# Designing a minibinder against an acidic, alanine-lined helix on a response regulator

The target is a response regulatory domain-containing protein, and the site poses a mixed chemical problem. One target helix offers small side chains (A25, A28, A31) edged by acids (E20, D21, E27), with D34 just beyond it. Alongside lies a greasy, partly aromatic patch: F116, P118 and W119. A binder has to satisfy both charge and grease, with little room for error between them.

Target sequence: MTTRDRTDGRAGILLVDDMEDNLVALEAVLASLDEPLIRARSGEEAMKALLRQRFAVVLLDVRMPGMDGFETAAHIKRLDQTKDVPIIFLTGTDADAGYAFRGYATGAADYVTKPFDPWVLRAKVSVFLELHRTTRRLETLLTSRREHADQVDARLAALEKQLTQPAPDLPEVLVQLRDLRALVTRERGD

Starting binder, 65 residues: MTREEYFKELVEIFKEGLEKNPNLSFESLEEKLVKNPNIFEPLEGETEEEAKEFMEEVFEEIEKD

Modelled complex:
Amino acid sequence: MTTRDRTDGRAGILLVDDMEDNLVALEAVLASLDEPLIRARSGEEAMKALLRQRFAVVLLDVRMPGMDGFETAAHIKRLDQTKDVPIIFLTGTDADAGYAFRGYATGAADYVTKPFDPWVLRAKVSVFLELHRTTRRLETLLTSRREHADQVDARLAALEKQLTQPAPDLPEVLVQLRDLRALVTRERGD
Amino acid sequence: MTREEYFKELVEIFKEGLEKNPNLSFESLEEKLVKNPNIFEPLEGETEEEAKEFMEEVFEEIEKD
């Protein structure tokens, strides 16, 4: 129920295809990339999954009954929560791949033609996994630097308040200054 | 890529997939890929029957281990 509280930093790969044989084949090829593989059998299931968690990339079959891949991609791009997830379309023949509206309407990151080339598939997915990992690392660093800056600011405010009192405790001020210097030095040493 | 190179690569890919994902079963993967060998790019000039035979050989090699 609360698996979102697990903070190992991994993000999944969402596999969207109405054919179980395709999903099993994709899982076999992509398992070596060491990220969770999440299945969806329809565009509706894909949207539910995307609203529940973050993904590094979505592999999205174009030809599905009901809501097809292009419709699904349009829904993904309309929501602030999901619009930035990279989409790789899984396309049939070159005729499907040549549809002009896919490039305009969807903003897809890439495509892979069927039948699959296992190496091309793994290579394209790997690019987005690395991008996702780098983005998460950068987000963590920016958060840490913001928290550090907030700590420095709070300690400076506390020191200022202490020094403006009628009889400041100068030994305590010195301790706080030394602690602040250590805090600043730790950031530069990291 | 030669037939032998492709064979070896698929064997390794599927072995690693079966090792890394406990929800994949050898029997299910074999059945699905032999039934539909054109899920993956076939060797140039292969008939559907030749592609099925190729995939059968891949799974026989995996099973040896």

In the starting model, the binder's helix 1 ran along the target helix, with K20 paired to D34. Its helix 2 placed K32 against D21, and the loop after that set F40 among A25, V29, F116 and P118. Everything below, structures and outcomes alike, comes from computed predictions, not measurements, and real binding may differ.

## 1. Positions 17, 20, 35 and 38

The edits were G to W at position 17 and K to V at position 20 (both helix 1), K to N at position 35 (helix 2) and N to K at position 38 (the following loop). G17 only grazed the target's A28 and A31, K20 packed on A31 and D34 and formed a salt bridge with D34, K35 had no steady contact, and N38 grazed P115.

Consider this four-edit variant, which was predicted to worsen binding by a wide margin. The working design stayed as it was. The model no longer placed the binder with confidence, so there were no new contacts to read. One plausible factor is that valine cannot answer the charge of D34.

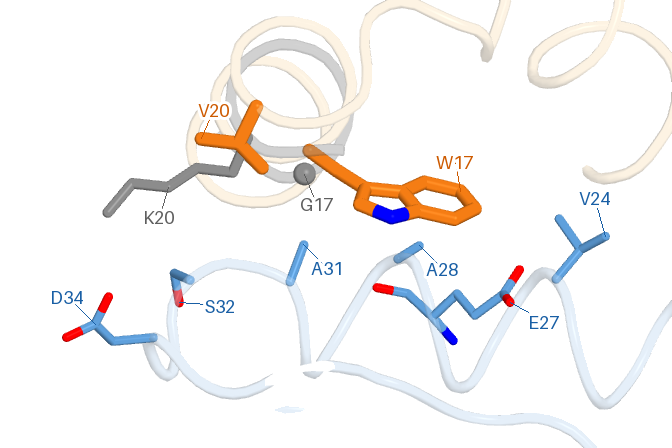
G to W at position 17 and K to V at position 20, old side chains gray, new ones orange, and target residues including A28, A31 and D34 blue. The close-ups each come from a single predicted structure, whose polar contacts are dashed; the text follows the consensus of the predictions, so the two can differ.

## 2. Positions 32 and 33

Two neighbors on helix 2 changed: K to H at position 32 and L to M at position 33. K32 packed on the target's D21 and V24 and formed a salt bridge with D21. L33 had only slight contact with A25.

The double variant: a keeper, predicted to bind the target better. It became the working design. H32 now packed on E20, D21 and V24 and hydrogen-bonded to D21, while M33 packed on V24 and A25. Elsewhere, I13 gained P118 and E16 gained a salt bridge with R122. Histidine probably worked because it can both hydrogen-bond to an acid and lie against grease, though the two edits were not separated.

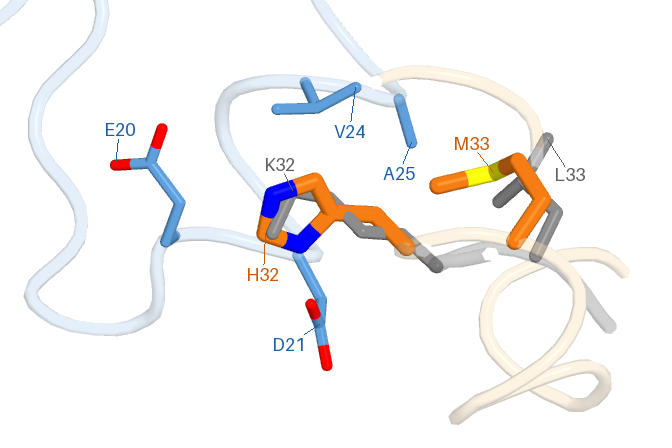
K to H at position 32 and L to M at position 33, with target residues E20, D21, V24 and A25.

## 3. Positions 6, 21, 24 and 29

The edits were Y to R at position 6 (helix 1), N to G at position 21 and L to W at position 24 (the loop between helices 1 and 2), and L to F at position 29 (helix 2). Y6 packed on the target's W119, N21 lightly touched E27, A31 and L37, and L24 and L29 both packed on A28.

With these edits, the binder likely ranked far below the working design, which was kept. No reliable placement came out of the model. Two larger aromatic side chains arriving together around A28 may have been too much bulk, but any of the four edits could be to blame.

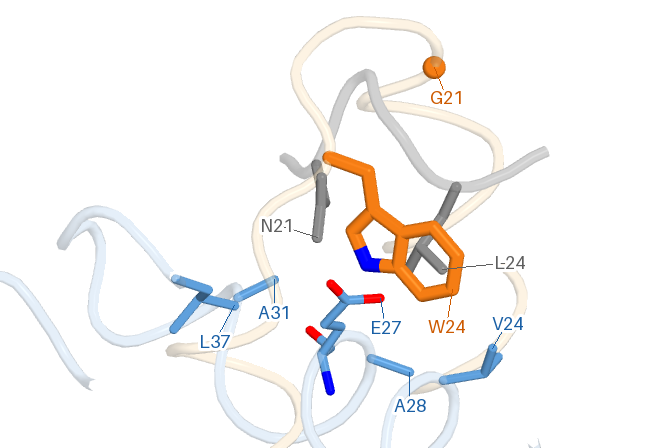
L to W at position 24 and N to G at position 21, laid onto the working design's pose, near target residues V24, E27, A28, A31 and L37.

## 4. Positions 16 and 24

Here E became A at position 16 on helix 1, and L became P at position 24 in the loop. E16 packed on the target's S32 and paired with R122. L24 packed on A28.

Once this variant was adopted, the binder was expected to bind the target far more loosely, so the working design was retained. The prediction again gave no trustworthy pose. Alanine has no charge to offer R122, which may be part of the cause, but the proline was not tested apart from it.

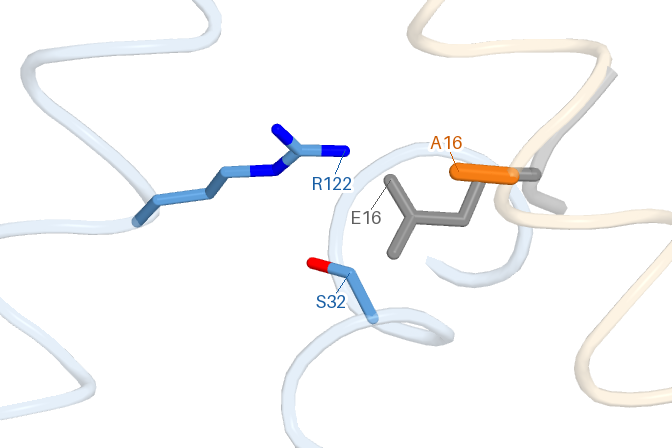
E to A at position 16, laid onto the working design's pose, with target residues S32 and R122.

## 5. Positions 32 and 42

The edits were H to N at position 32 on helix 2 and P to D at position 42 in the loop beyond it. H32 packed on the target's E20, D21 and V24 and hydrogen-bonded to D21. P42 packed on P115.

This variant bound the target much worse, probably, according to the model, and it was dropped. The binder could not be positioned with confidence. Aspartate puts a charge where one proline had rested on another, a likely mismatch, although the loss of the histidine could matter as much.

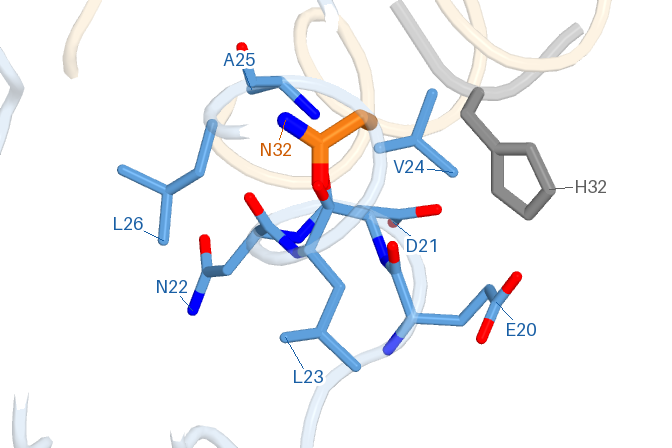
H to N at position 32, laid onto the working design's pose, with target residues including E20, D21 and V24.

## 6. Positions 1 and 14

M became F at position 1, at the start of the chain, and F became H at position 14 on helix 1. M1 packed on the target's W119 and F14 on A28.

Consider the pair, which was predicted to worsen binding severely. The working design did not change. Once more, the interface was not resolved well enough to describe. Histidine is more polar than phenylalanine and probably suits a greasy contact with A28 less well, though M to F at position 1 was tried only in this company.

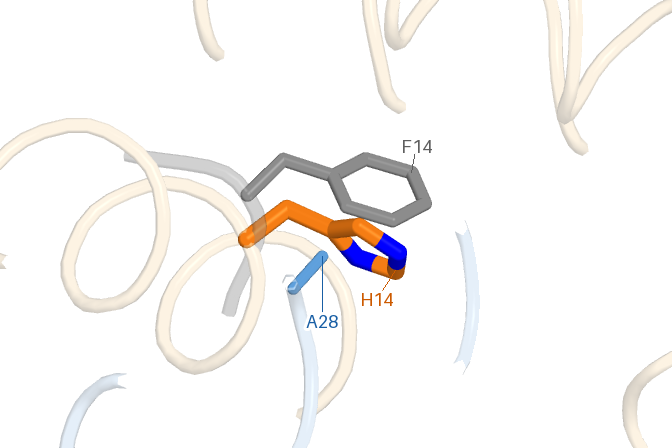
F to H at position 14, beside target residue A28.

## 7. Positions 13 and 38

The edits were I to L at position 13 on helix 1 and N to F at position 38 in the loop after helix 2. I13 packed on the target's V29, P118 and W119. N38 just grazed P115.

The two-edit variant: another keeper, predicted to bind the target better, and the new working design. Yet L13 packed on the same three residues, and F38 still only grazed P115. The contacts do not explain the gain, and neither edit can claim it.

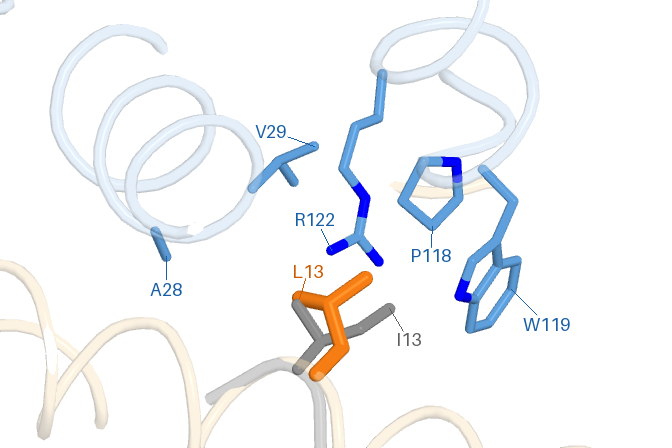
I to L at position 13, with target residues A28, V29, P118, W119 and R122.

## 8. Positions 17, 21, 23 and 60

G became A at position 17 (helix 1), N became R at positions 21 and 23 (the loop after it), and E became D at position 60 (helix 3). G17 and N21 had only light contacts, G17 with the target's A28 and A31, N21 with E27, A31 and L37. N23 and E60 had no steady contact.

With these edits, the binder likely ranked above the working design, and it took over that role. R21 formed a salt bridge with E27, and its side chain hydrogen-bonded to the backbone of L37. R23 paired with E20 and E27, despite lying close to the like-charged R39. A17 now packed on A28, and D60 touched nothing. Positive charge facing acids is the likeliest reason, with the alanine a possible contributor.

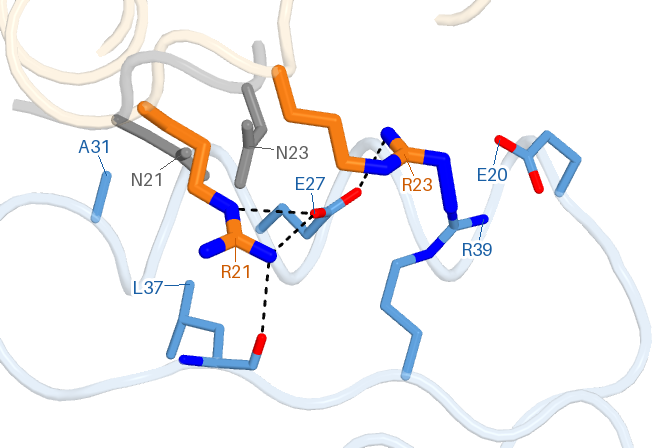
N to R at positions 21 and 23, with target residues E20, E27, A31, L37 and R39.

## 9. Positions 13 and 43

The edits were L to I at position 13 on helix 1 and L to D at position 43, in the loop leading to helix 3. L13 packed on the target's A28, P118 and W119. L43 had no steady contact.

Once this variant was adopted, the binder was predicted to bind the target about as before, so the working design stood. I13 packed on V29, P118 and R122, and D43 touched nothing. Leucine and isoleucine are similar in size and greasiness, which probably explains the small effect.

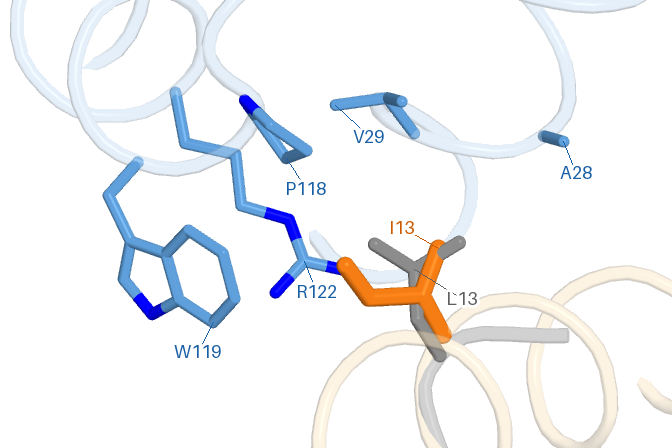
L to I at position 13, with target residues A28, V29, P118, W119 and R122.

## 10. Positions 13, 21, 23 and 40

L became I at position 13, R became H at position 21, R became N at position 23, and F became M at position 40. L13 packed on the target's A28, P118 and W119. R21 and R23 held the acids E27 and E20, and F40 sat among A25, V29, F116 and P118.

This variant bound the target worse, probably, and was not carried forward. The modelled binder had moved: I13 now met R137, L138 and L141, H21 met E130, N23 grazed A123 and V127, and M40 had no steady contact. Weakening the positive charge at 21 and 23 may have loosened its hold on the original site.

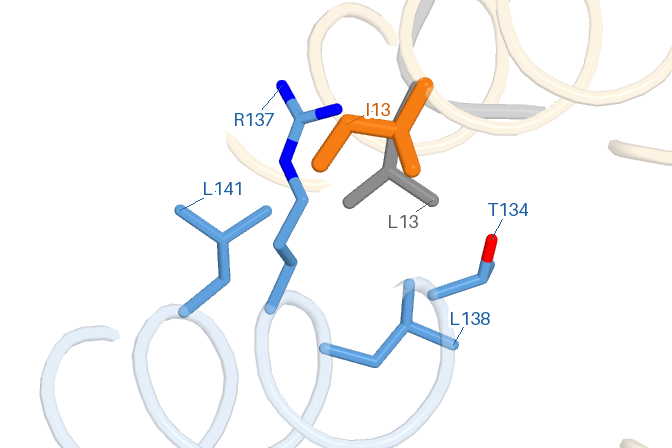
L to I at position 13, the old binder laid onto the new pose, with target residues T134, R137, L138 and L141.

## 11. Positions 6, 10, 21 and 40

The edits were Y to R at position 6 and L to Y at position 10 on helix 1, R to M at position 21 in the loop, and F to I at position 40. Y6 and L10 packed on the target's W119, R21 paired with E27, and F40 packed on A25, V29, F116 and P118.

Consider this combination, which was predicted to worsen binding greatly. The working design remained. R6 lost W119, Y10 kept it, M21 packed on E27 and A31 without a salt bridge, and I40 kept F116 and P118. The lost charge pairing at 21 is one reasonable suspect among four edits.

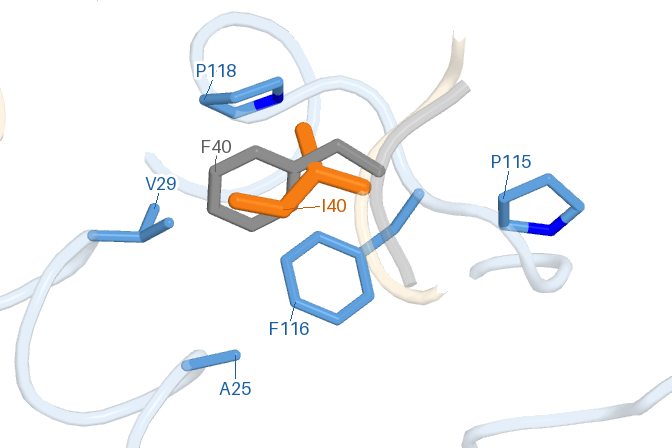
F to I at position 40, with target residues A25, V29, P115, F116 and P118.

## 12. Positions 9, 20, 21 and 36

E became F at position 9 and K became F at position 20 (helix 1), R became V at position 21 (the next loop), and N became H at position 36 (the loop after helix 2). E9 packed on the target's W119, K20 paired with D34, R21 paired with E27, and N36 packed on D21.

The four-edit variant: a drop, predicted to bind the target far worse. F9 gained P118 beside W119, and H36 added a hydrogen bond to D21, but F20 and V21 merely packed on A31. Two positive charges facing acids were gone, which probably outweighed the gains.

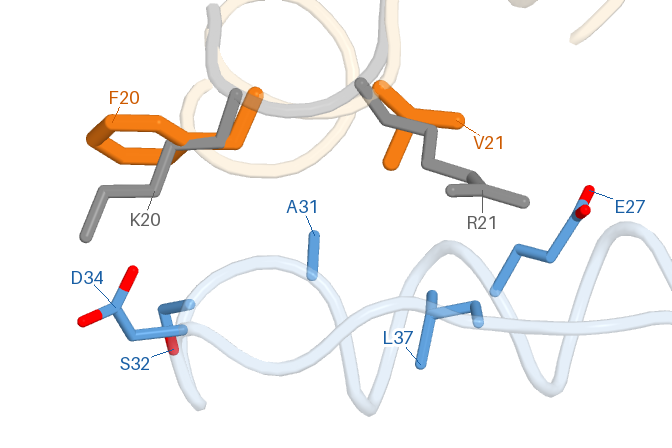
R to V at position 21 and K to F at position 20, with target residues E27, A31, S32, D34 and L37.

## 13. Positions 6, 13, 21 and 32

The edits were Y to F at position 6 and L to Y at position 13 (helix 1), R to F at position 21 (loop) and H to Y at position 32 (helix 2). Y6 packed on the target's W119, L13 on A28, P118 and W119, R21 paired with E27, and H32 hydrogen-bonded to D21.

With these edits, the binder likely ranked far below the working design, which held its place. The pose shifted again. F6 still met W119, but Y13 hydrogen-bonded to D110, F21 packed on A108, F128 and L131, and Y32 packed on S126, E130 and R133. Tyrosine may simply be too large for leucine's old spot, though the edits were not separated.

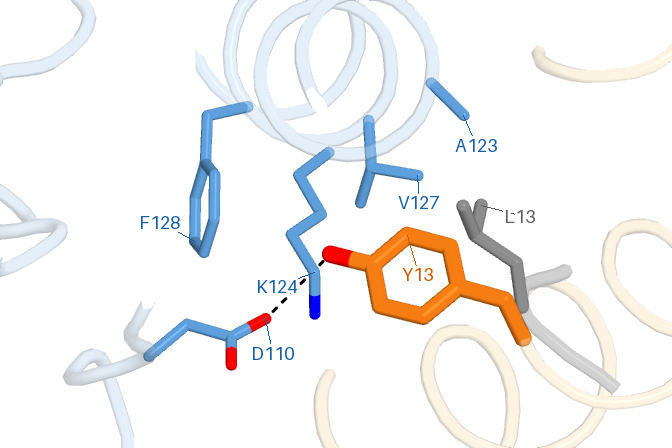
L to Y at position 13, the old binder laid onto the new pose, with target residues D110, A123, K124, V127 and F128.

## 14. Positions 9 and 40

E became Q at position 9 on helix 1, and F became I at position 40 in the loop. E9 packed on the target's W119, and F40 on A25, V29, F116 and P118.

Once this variant was adopted, the binder was expected to bind the target much as before, and the working design was kept. Q9 stayed on W119, and I40 kept F116 and P118 while losing A25 and V29. Isoleucine is still greasy, which is probably enough here.

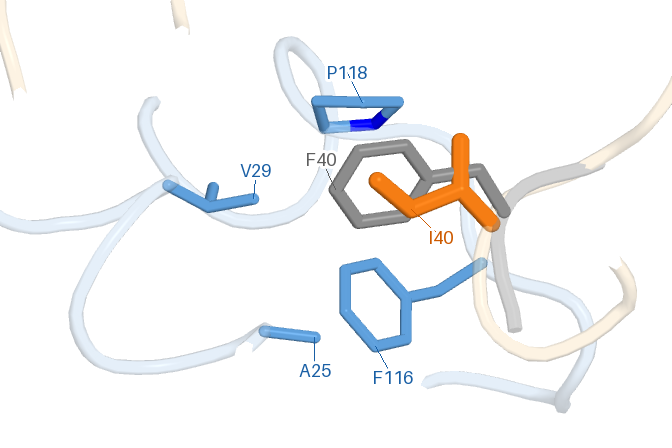
F to I at position 40, with target residues A25, V29, F116 and P118.

## 15. Positions 13, 30, 41 and 44

The edits were L to I at position 13 (helix 1), E to R at position 30 (helix 2), and E to I at position 41 and E to P at position 44 (the loop before helix 3). L13 packed on the target's A28, P118 and W119. E41 packed on P115, shared a backbone hydrogen bond with F116 and lay near the like-charged D117. E30 and E44 had no steady contact.

This variant bound the target about equally, probably, so nothing was carried forward. I41 kept the backbone bond and packed on P115, F116 and D117, while R30 and P44 touched nothing. The charge of E41 seems dispensable, perhaps because it faced another acid.

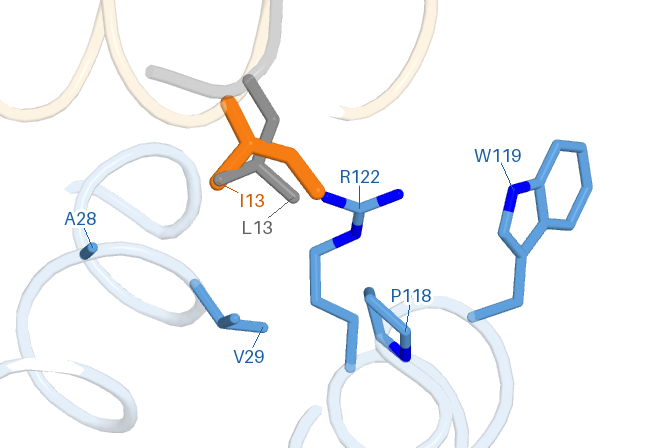
L to I at position 13, with target residues A28, V29, P118, W119 and R122.

## 16. Positions 9, 24, 35 and 38

E became T at position 9, L became N at position 24, K became E at position 35, and F became M at position 38. E9 packed on the target's W119, L24 on E27 and A28, K35 formed a salt bridge with D21, and F38 grazed P115.

Consider this set, which was predicted to worsen binding heavily. The working design was untouched. The model offered no dependable pose. K to E at position 35 sets an acid against D21, a probable source of repulsion, but the other edits share the suspicion.

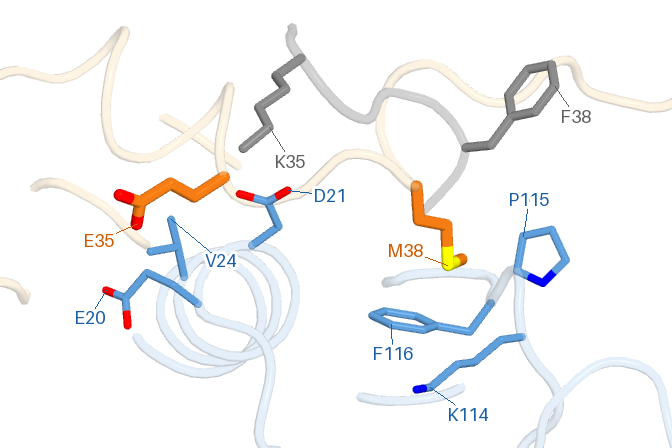
F to M at position 38 and K to E at position 35, laid onto the working design's pose, with target residues including D21, V24, P115 and F116.

## 17. Positions 21, 32, 39 and 41

The edits were R to D at position 21, H to K at position 32, I to F at position 39 and E to A at position 41. R21 paired with the target's E27, H32 hydrogen-bonded to D21, I39 packed on D21, A25 and F116, and E41 packed on P115. Both 39 and 41 shared backbone hydrogen bonds with F116.

The four-edit variant: no keeper, predicted to bind the target far worse. D21 now sat near E27, acid against acid, which is the likeliest fault. K32 recovered a salt bridge with the target's D21, F39 packed on N22, A25, L26 and F116, and both backbone bonds survived.

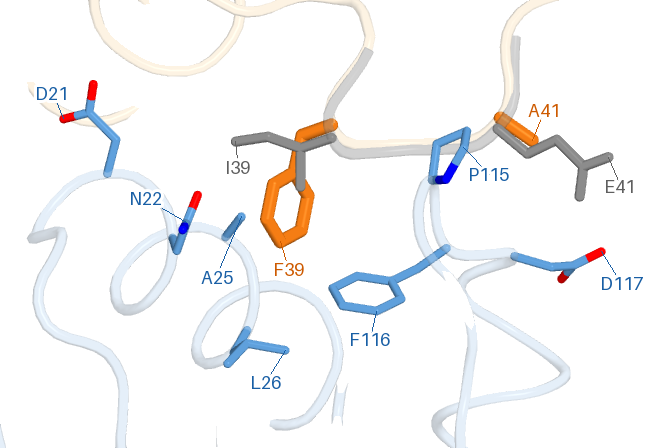
I to F at position 39 and E to A at position 41, with target residues including D21, A25, P115 and F116.

## 18. Positions 38 and 40

F became Y at position 38 and M at position 40, both in the loop after helix 2. F38 grazed the target's P115, and F40 packed on A25, V29, F116 and P118.

With these edits, the binder likely ranked below the working design, which was retained. Y38 still grazed P115, and M40 kept V29, F116 and P118 but lost A25. These small shifts do not clearly explain the drop.

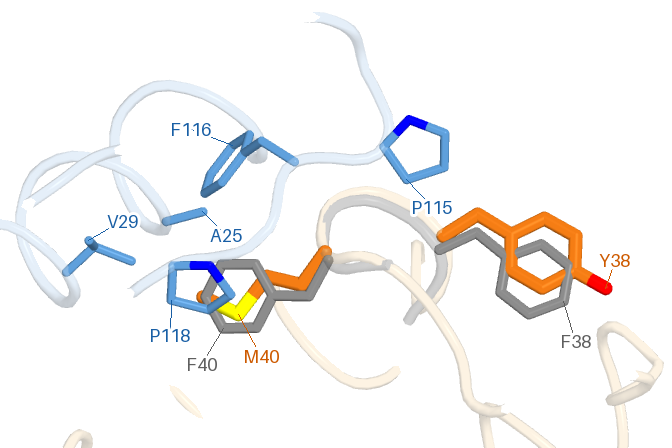
F to M at position 40 and F to Y at position 38, with target residues A25, V29, P115, F116 and P118.

## The overall best

The best design was the one reached at step 8, carrying the edits from steps 2, 7 and 8. It was predicted to bind far better than the starting binder.

Final binder: MTREEYFKELVELFKEALEKRPRLSFESLEEHMVKNPFIFEPLEGETEEEAKEFMEEVFDEIEKD

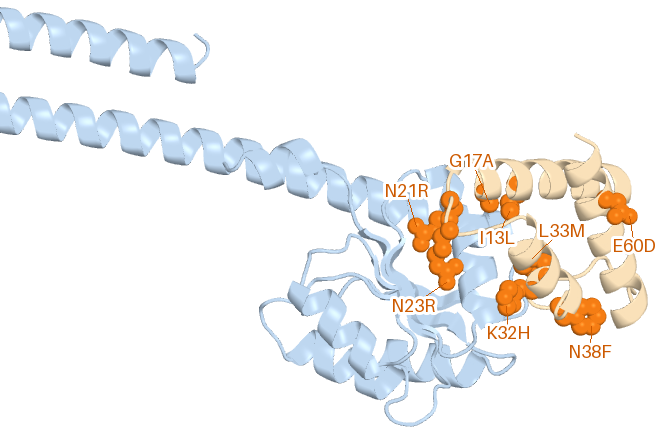
The whole final complex, target pale blue and binder pale orange, with the side chains that differ from the start shown as orange spheres.

## What this target wants from a binder

The predictions favor positive charge where the binder meets the target's acids: K20 toward D34, R21 and R23 toward E27 and E20, K35 toward D21. Every variant that removed the charge at 20, or replaced arginine at 21, fared worse, though always alongside other edits. At 32, histidine in contact with E20, D21 and V24 is favored; asparagine, tyrosine and a return to lysine all appeared in losing combinations.

Against A28, the predictions favor greasy side chains: F14, L24, and leucine or isoleucine at 13, which looked interchangeable in two steps. A small alanine at 17 fits the same surface. Tryptophan, proline and asparagine at 24 all came with a lost pose, never alone.

Around W119, Y6 and L10 are worth keeping, while E9 tolerated glutamine. In the loop, position 40 wants grease; isoleucine passed in one pairing, but methionine fell in both of its combinations. I39 and P42 are best left alone, while the side chain at 41 has some freedom, since its backbone makes the bond to F116.

What to avoid is acid facing acid, polar groups set against the alanines and prolines, and sudden bulk near A28. Most edits were tested in groups, so these are leanings to test one at a time.